# Side-chain swaps at a nanobody interface with GrlR

The target was the negative regulator GrlR from Enterobacterales, and the starting binder was a nanobody of 114 residues. All structures and all changes in binding described here came from computation rather than experiment.

Target sequence: MKDGIYRVTFDSNQNDYGFGIVTVRNGSINGGDHTCYYQGVFVGDKVDLRVVTYNKNNTSVFGDLDKFNLDLSFREMPGGAVFDGCVSGRSDLKLKGSMHFLDDAV

Starting nanobody: DVQLQESGGGLVQAGGSLRLSCAASGSISDFDVVGWWRQAPGKEREFVARILDGILTSLADSVKGRFTISIDSAENTLALQMNRLKPEDTAVYYCFADNYNKYWGQGTQVTVSS

This is the structural model for those sequences.
Amino acid sequence: MKDGIYRVTFDSNQNDYGFGIVTVRNGSINGGDHTCYYQGVFVGDKVDLRVVTYNKNNTSVFGDLDKFNLDLSFREMPGGAVFDGCVSGRSDLKLKGSMHFLDDAV
Amino acid sequence: DVQLQESGGGLVQAGGSLRLSCAASGSISDFDVVGWWRQAPGKEREFVARILDGILTSLADSVKGRFTISIDSAENTLALQMNRLKPEDTAVYYCFADNYNKYWGQGTQVTVSS
């Protein structure tokens, strides 16, 4: 995964979607949206992504889950990547999305 | 400012098909999410189908296997092919687009008779 700043779009199987920004640097991925922040490290094409709600006025795309981990698999494509997975321990809570490169980090 | 215009609604017998189209005043590729929602009389607006980033498709369980959502890049339109229509598909269908700003069409009526 090329280092840089990415726009992410994600879609849950709970009929909700969201947008966010992440930075990829030296095998780590960190970022957030208007509701949650995310932290993770790539192990190959996989990430165990920690997600934490910081804005108590909003809910995550999985409703009342405030803090959870996602088991994500990434597949690179021109200009970014696509990803899919589930909440750790909850294979019924699924998420898919895409990332598009925006710019280098400073 | 973005304008969305639906077309293709109408009256159809159960088991029939309709194709809805949505034209945007700007480029469809400029939206992170495009899709279709519907609202039946006395019900809340519900998700039907959407495409994220032009590549990730999602459909509501009630329409999987019957409806197909697509983008026609040459015509700059979002389409919803609706097959094997049922009376419960009767609703106003709304085109939707989101690029951090949400835009809705005016809606087009689909009526499925038994």

The nanobody lay across the strands of GrlR. Its CDR1 and CDR3 covered the target's Tyr17 and Phe19, while CDR2 ran over Thr9 to Asp11 and Lys96 to Ser98. Salt bridges joined nanobody Asp32 to target Arg7, and nanobody Arg50 to target Asp11.

Numbering is sequential along each chain rather than by an antibody scheme. Swapped residues always belong to the nanobody, and their contact partners to GrlR. Each candidate was built from and compared with the working design, the best found up to that point.

## CDR2 and the aromatic patch

The first candidate was I55L+F96M. Ile55 in CDR2 had grazed the target's Val82, and Phe96 in CDR3 had rested against Tyr17. Computed binding went up, and this became the working design. Leu55 now brushed Ser98, while Met96 kept the Tyr17 contact. Flexible methionine may fit that ring more comfortably, but the contacts changed too little to explain the gain.

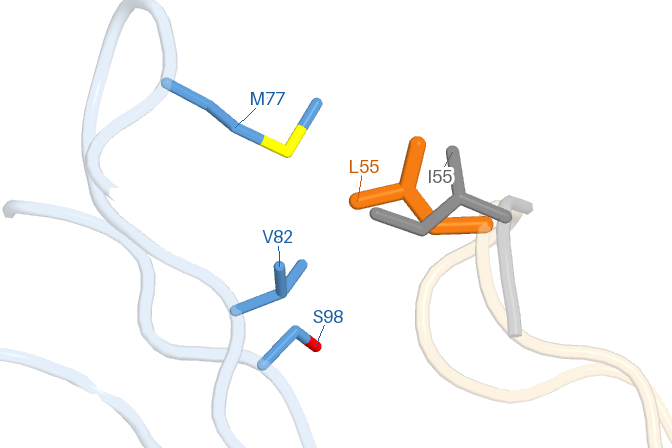
The I55L swap near target Met77, Val82 and Ser98, with the old side chain gray, the new one orange and target residues blue. In every panel, a dashed line is a polar contact in that particular model; the text counts only contacts that most of the models share.

R50Q+L52A+D98W altered Arg50, the partner of the target's Asp11; Leu52, which covered Thr9 to Asp11; and Asp98, which hydrogen-bonded to Tyr17. The modelled interface deteriorated sharply, and no reliable binding position emerged. Losing a charge pair and nonpolar cover while adding a bulky ring was probably too disruptive.

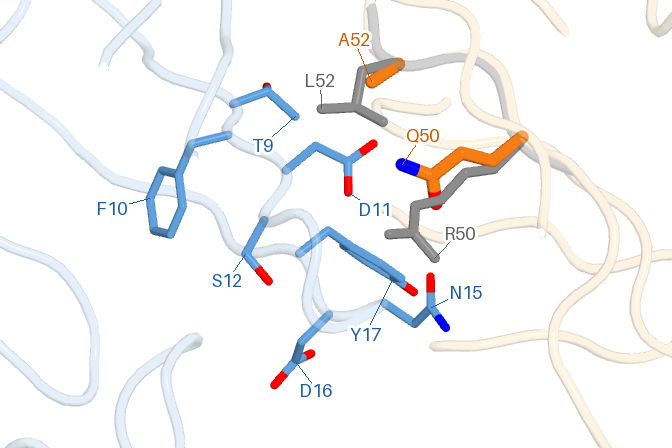
R50Q and L52A, superimposed on the earlier pose, with target Thr9, Asp11 and Tyr17.

In V33Y+R50K+Y100S, Val33 had lain against the target's Tyr17 and Phe19, Arg50 against Asp11, and Tyr100 against Phe19. Computed binding fell steeply, leaving the nanobody's placement uncertain. Lysine keeps arginine's charge but lacks its flat, multiply hydrogen-bonding tip. Crowding at position 33 or the missing ring at 100 could equally have been responsible.

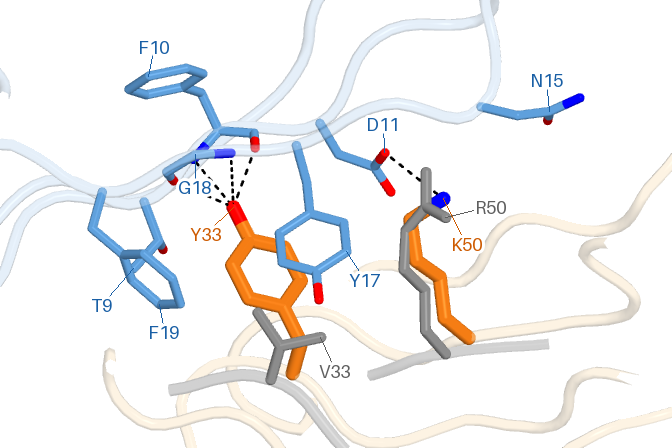
V33Y and R50K beside target Asp11, Tyr17 and Phe19.

S58R+K102Q replaced Ser58, hydrogen-bonded to the target's Asp11 and Lys96, and Lys102, at the fringe of Tyr17. The pair was predicted to destabilize the complex. Arg58 gained a salt bridge to Asp11 and reached Ser12 and Asn13, and Gln102 hydrogen-bonded to Tyr17. However, Arg58 also brought positive charge close to Lys96, which may have outweighed those additions.

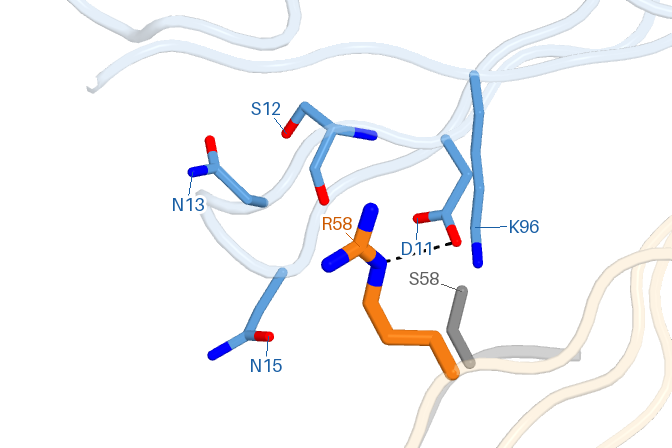
S58R with target Asp11, Ser12, Asn13 and Lys96.

Next came L52I+Y100W, at the leucine over the target's Thr9 to Asp11 and the tyrosine beside Phe19. The modelled interface improved, and both swaps were carried forward. Ile52 touched the same residues as leucine had, while Trp100 extended from Phe19 to Gly20 and Ile21. The broader ring or a snugger fit of isoleucine could account for the gain.

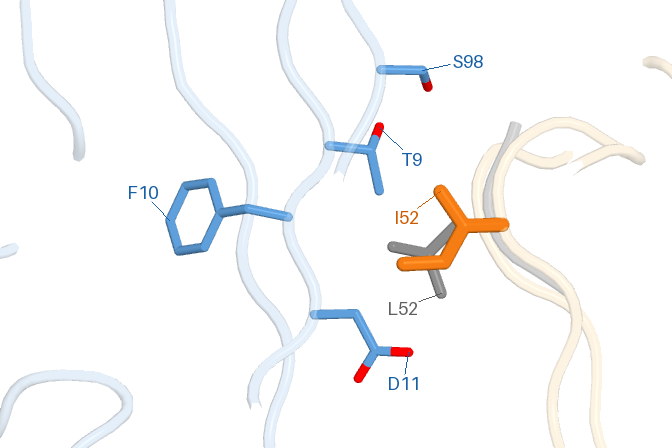
L52I with target Thr9, Phe10, Asp11 and Ser98.

## The Arg7 edge and neighboring strands

D32S+L55P+S58V changed Asp32, paired with the target's Arg7; Leu55, by then against Met77; and Ser58, which linked Asp11 and Lys96. Computed binding went down substantially. Ser32 held Arg7 by a hydrogen bond instead of a salt bridge, Pro55 made no lasting contact, and Val58 merely touched Asp11. Nanobody Asp53 gained a bond to Thr9, but Trp100 lost Ile21. Weaker polar anchoring was a likely contributor.

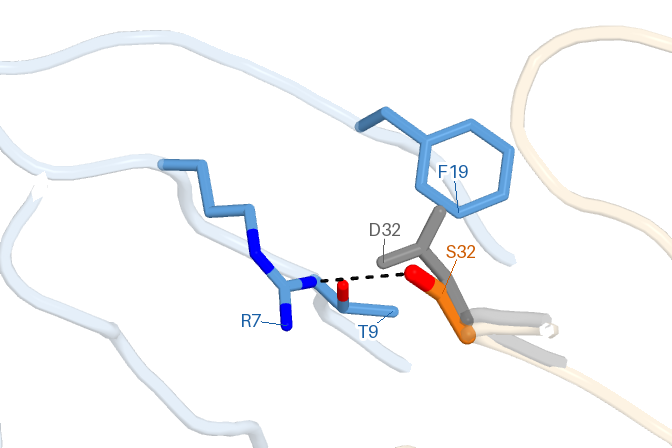
D32S beside target Arg7, Thr9 and Phe19.

S58K+D98R put positive charges in place of Ser58 and Asp98, the hydrogen-bond partners of the target's Asp11, Lys96 and Tyr17. The swaps were predicted to destabilize the complex severely, and no dependable arrangement was found. Lys58 may have repelled Lys96, and arginine cannot accept a hydrogen bond from Tyr17 as aspartate can.

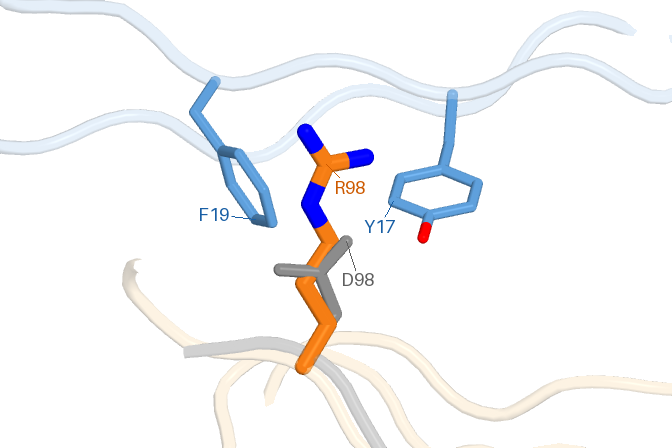
D98R, overlaid on the earlier pose, with target Tyr17 and Phe19.

D32Y+G54F+W100Y involved Asp32, salt-bridged to the target's Arg7; Gly54, which had no steady partner; and Trp100, which spanned Phe19 to Ile21. Computed binding rose, making this the working design. Tyr32 lay against Arg7 and Phe19, while nanobody Asp53 took over the Arg7 salt bridge and bonded to Thr9. Phe54 found no stable contact, and Tyr100 touched only Phe19. Adding a ring at Arg7 while retaining an acidic partner plausibly helped, although no swap was tested alone.

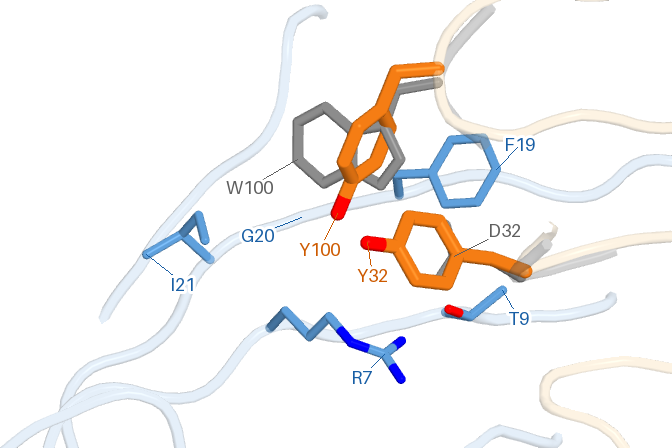
W100Y and D32Y with target Arg7, Phe19, Gly20 and Ile21.

I52Y+L55Y placed tyrosines where Ile52 had met the target's Thr9 and Phe10, and Leu55 had met Met77. The modelled interface deteriorated markedly. Tyr52 reached Thr9, Asp11, Lys96 and Gly97, while Tyr55 only skimmed Met77 and Val82. Nanobody Arg50 lost its packing with Asp16, Leu56 lost Gly97, and Ser58 lost its bond to Lys96, suggesting that the rings displaced CDR2.

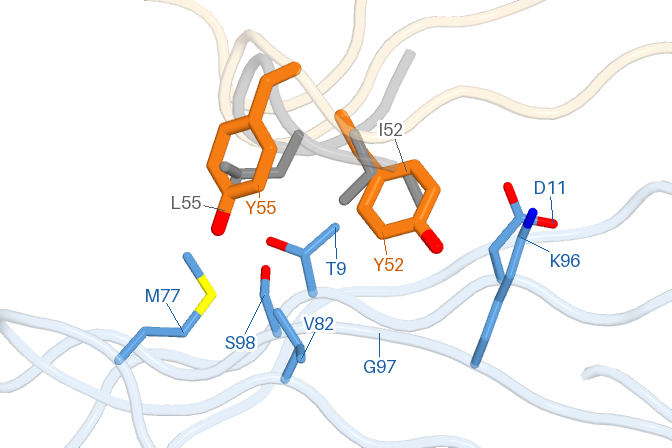
I52Y and L55Y among target Thr9, Asp11, Met77, Lys96 and Gly97.

## The flanks at Lys96 and Phe19

In T57I+D98E, Thr57 had bonded through its backbone to the target's Lys96, and Asp98 had engaged Tyr17 and Phe19. A large drop in computed binding followed. Both replacements kept those contacts, yet nanobody Arg50, Met96 and Tyr100 lost their packing with Asp16, Tyr17 and Phe19, respectively. The longer glutamate may have preserved its own bond by shifting its neighbors.

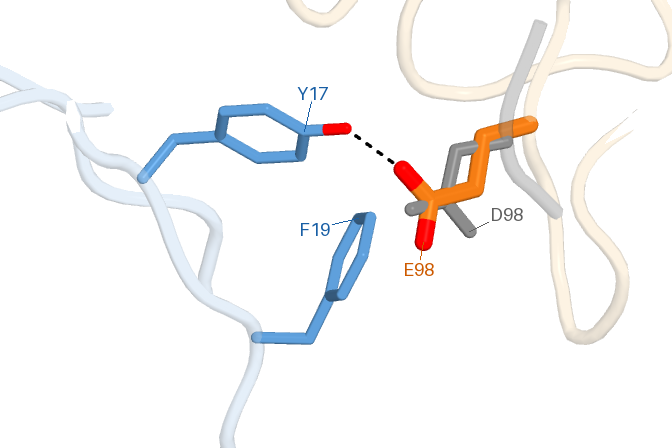
D98E beside target Tyr17 and Phe19.

Y32F+S58F removed the hydroxyls of Tyr32, which lay against the target's Arg7 and Phe19, and Ser58, which bonded to Asp11 and Lys96. This was predicted to destabilize the complex greatly. Phe32 kept its partners, but Phe58 touched Asp11 and Lys96 without hydrogen bonds. Nanobody Thr57 lost its backbone bond to Lys96 and Arg50 its packing with Asp16, despite new contacts from Asp53 and Leu55. A nonpolar ring probably suited that charged site poorly.

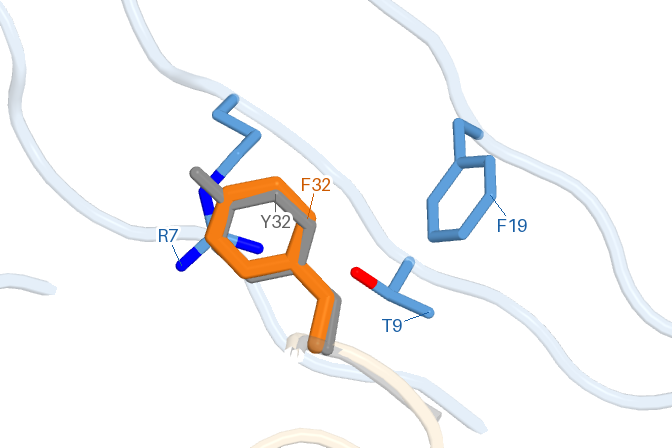
Y32F with target Arg7, Thr9 and Phe19.

Y32R+K102F exchanged the tyrosine over the target's Arg7 and Phe19, and the lysine grazing Tyr17. Computed binding went down sharply. Arg32 hydrogen-bonded to Thr9 and the Val8 backbone but sat near the like charge of Arg7, a plausible penalty. Phe102 remained peripheral, while framework Trp37 lost Tyr17 and Arg50 lost its packing with Asp16.

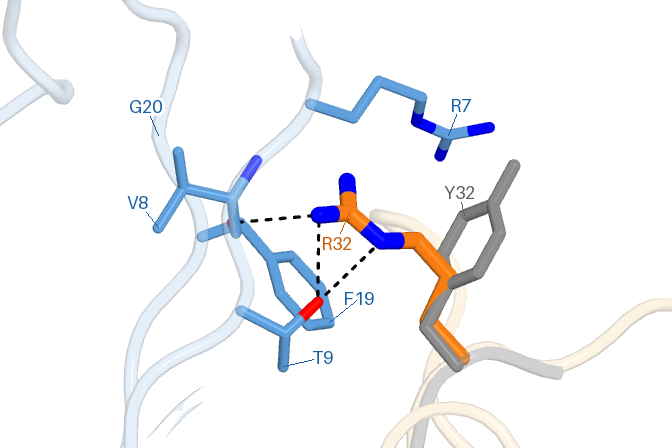
Y32R near target Arg7, Val8, Thr9 and Phe19.

Y32F+I52L made conservative changes to Tyr32, against the target's Arg7 and Phe19, and Ile52, against Thr9 and Phe10. The modelled interface deteriorated. Phe32 retained both contacts and Leu52 even added Asp11, so the contacts did not explain the decline.

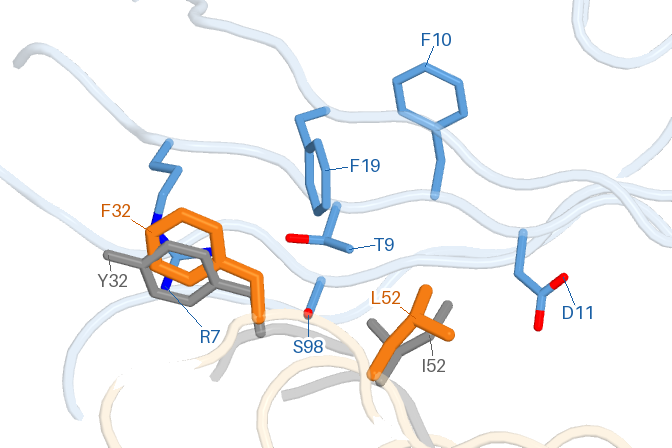
I52L and Y32F with target Arg7, Thr9, Phe10, Asp11 and Phe19.

## The hydrogen-bond network

S58I+D98P substituted nonpolar residues for Ser58, bonded to the target's Asp11 and Lys96, and Asp98, bonded to Tyr17. Computed binding dropped heavily, and the complex could not be modelled with confidence. Neither new side chain can hydrogen-bond, and proline may also have distorted CDR3.

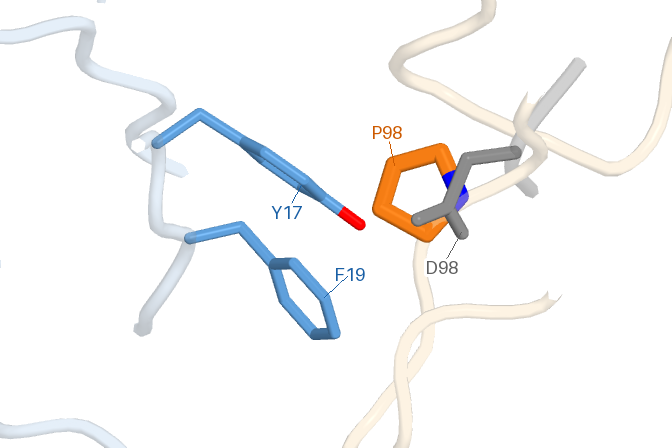
D98P beside target Tyr17 and Phe19.

F54G+S58K+D98R restored glycine at position 54, where phenylalanine had no lasting partner, and again placed bases at the sites facing the target's Asp11, Lys96 and Tyr17. The combination was predicted to destabilize the complex strongly, with no trustworthy binding position. This echoed S58K+D98R, pointing to that pair more than to the glycine.

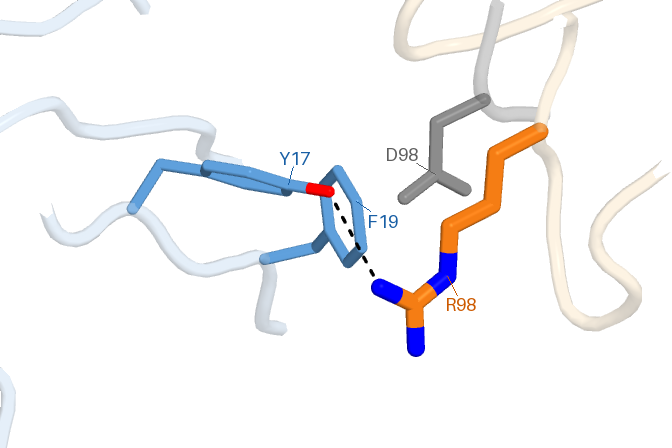
D98R with target Tyr17 and Phe19.

D53E+T57W+D98A changed Asp53, which linked the target's Arg7, Thr9, Ser98 and His100; Thr57, backbone-bonded to Lys96; and Asp98, bonded to Tyr17. The modelled interface deteriorated severely, and the nanobody's position was unresolved. Alanine could not keep the Tyr17 bond, and the larger residues may have overfilled the CDR2 contact.

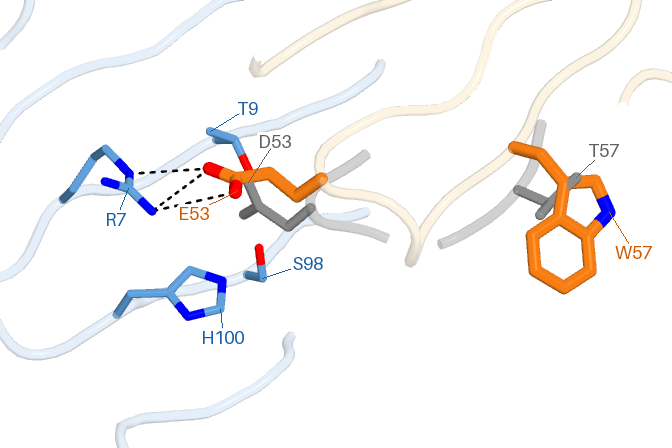
D53E and T57W with target Arg7, Thr9, Ser98 and His100.

## The complex as a whole

The best design was the one obtained with D32Y+G54F+W100Y, which differed from the start by D32Y+L52I+G54F+I55L+F96M. Its computed binding was far stronger than that of the starting nanobody, and its interface was predicted with confidence.

Final nanobody: DVQLQESGGGLVQAGGSLRLSCAASGSISDFYVVGWWRQAPGKEREFVARIIDFLLTSLADSVKGRFTISIDSAENTLALQMNRLKPEDTAVYYCMADNYNKYWGQGTQVTVSS

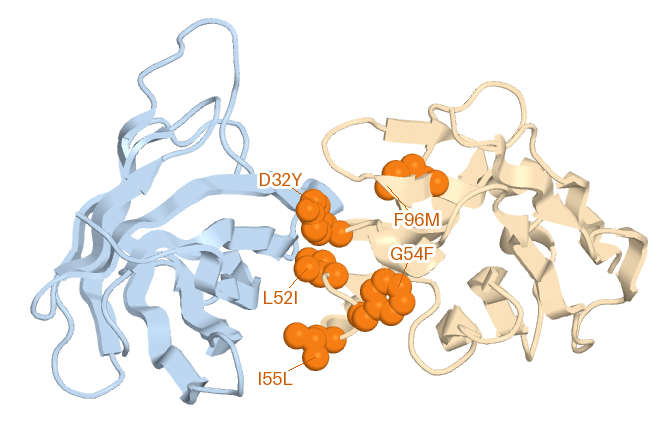
The final complex, with GrlR pale blue, the nanobody pale orange and side chains that differ from the start as orange spheres.

The predictions favored a binder with well-placed polar anchors: Arg50 for the target's Asp11, Asp53 for Arg7 and nearby polar groups, a small Ser58 between Asp11 and Lys96, the Thr57 backbone for Lys96, and a short Asp98 for Tyr17. Around these, they favored Tyr32 over Arg7 and Phe19, compact Ile52 over Thr9 and Phe10, and Leu55 at Met77. Val33, Met96 and an aromatic residue at 100 covered the target's Tyr17 and Phe19.

They disfavored positive charge beside the target's Arg7 or Lys96, tyrosines at binder positions 52 and 55 together, and every candidate that replaced Arg50, Ser58 or Asp98. Because swaps always came in groups, these preferences remain inferences.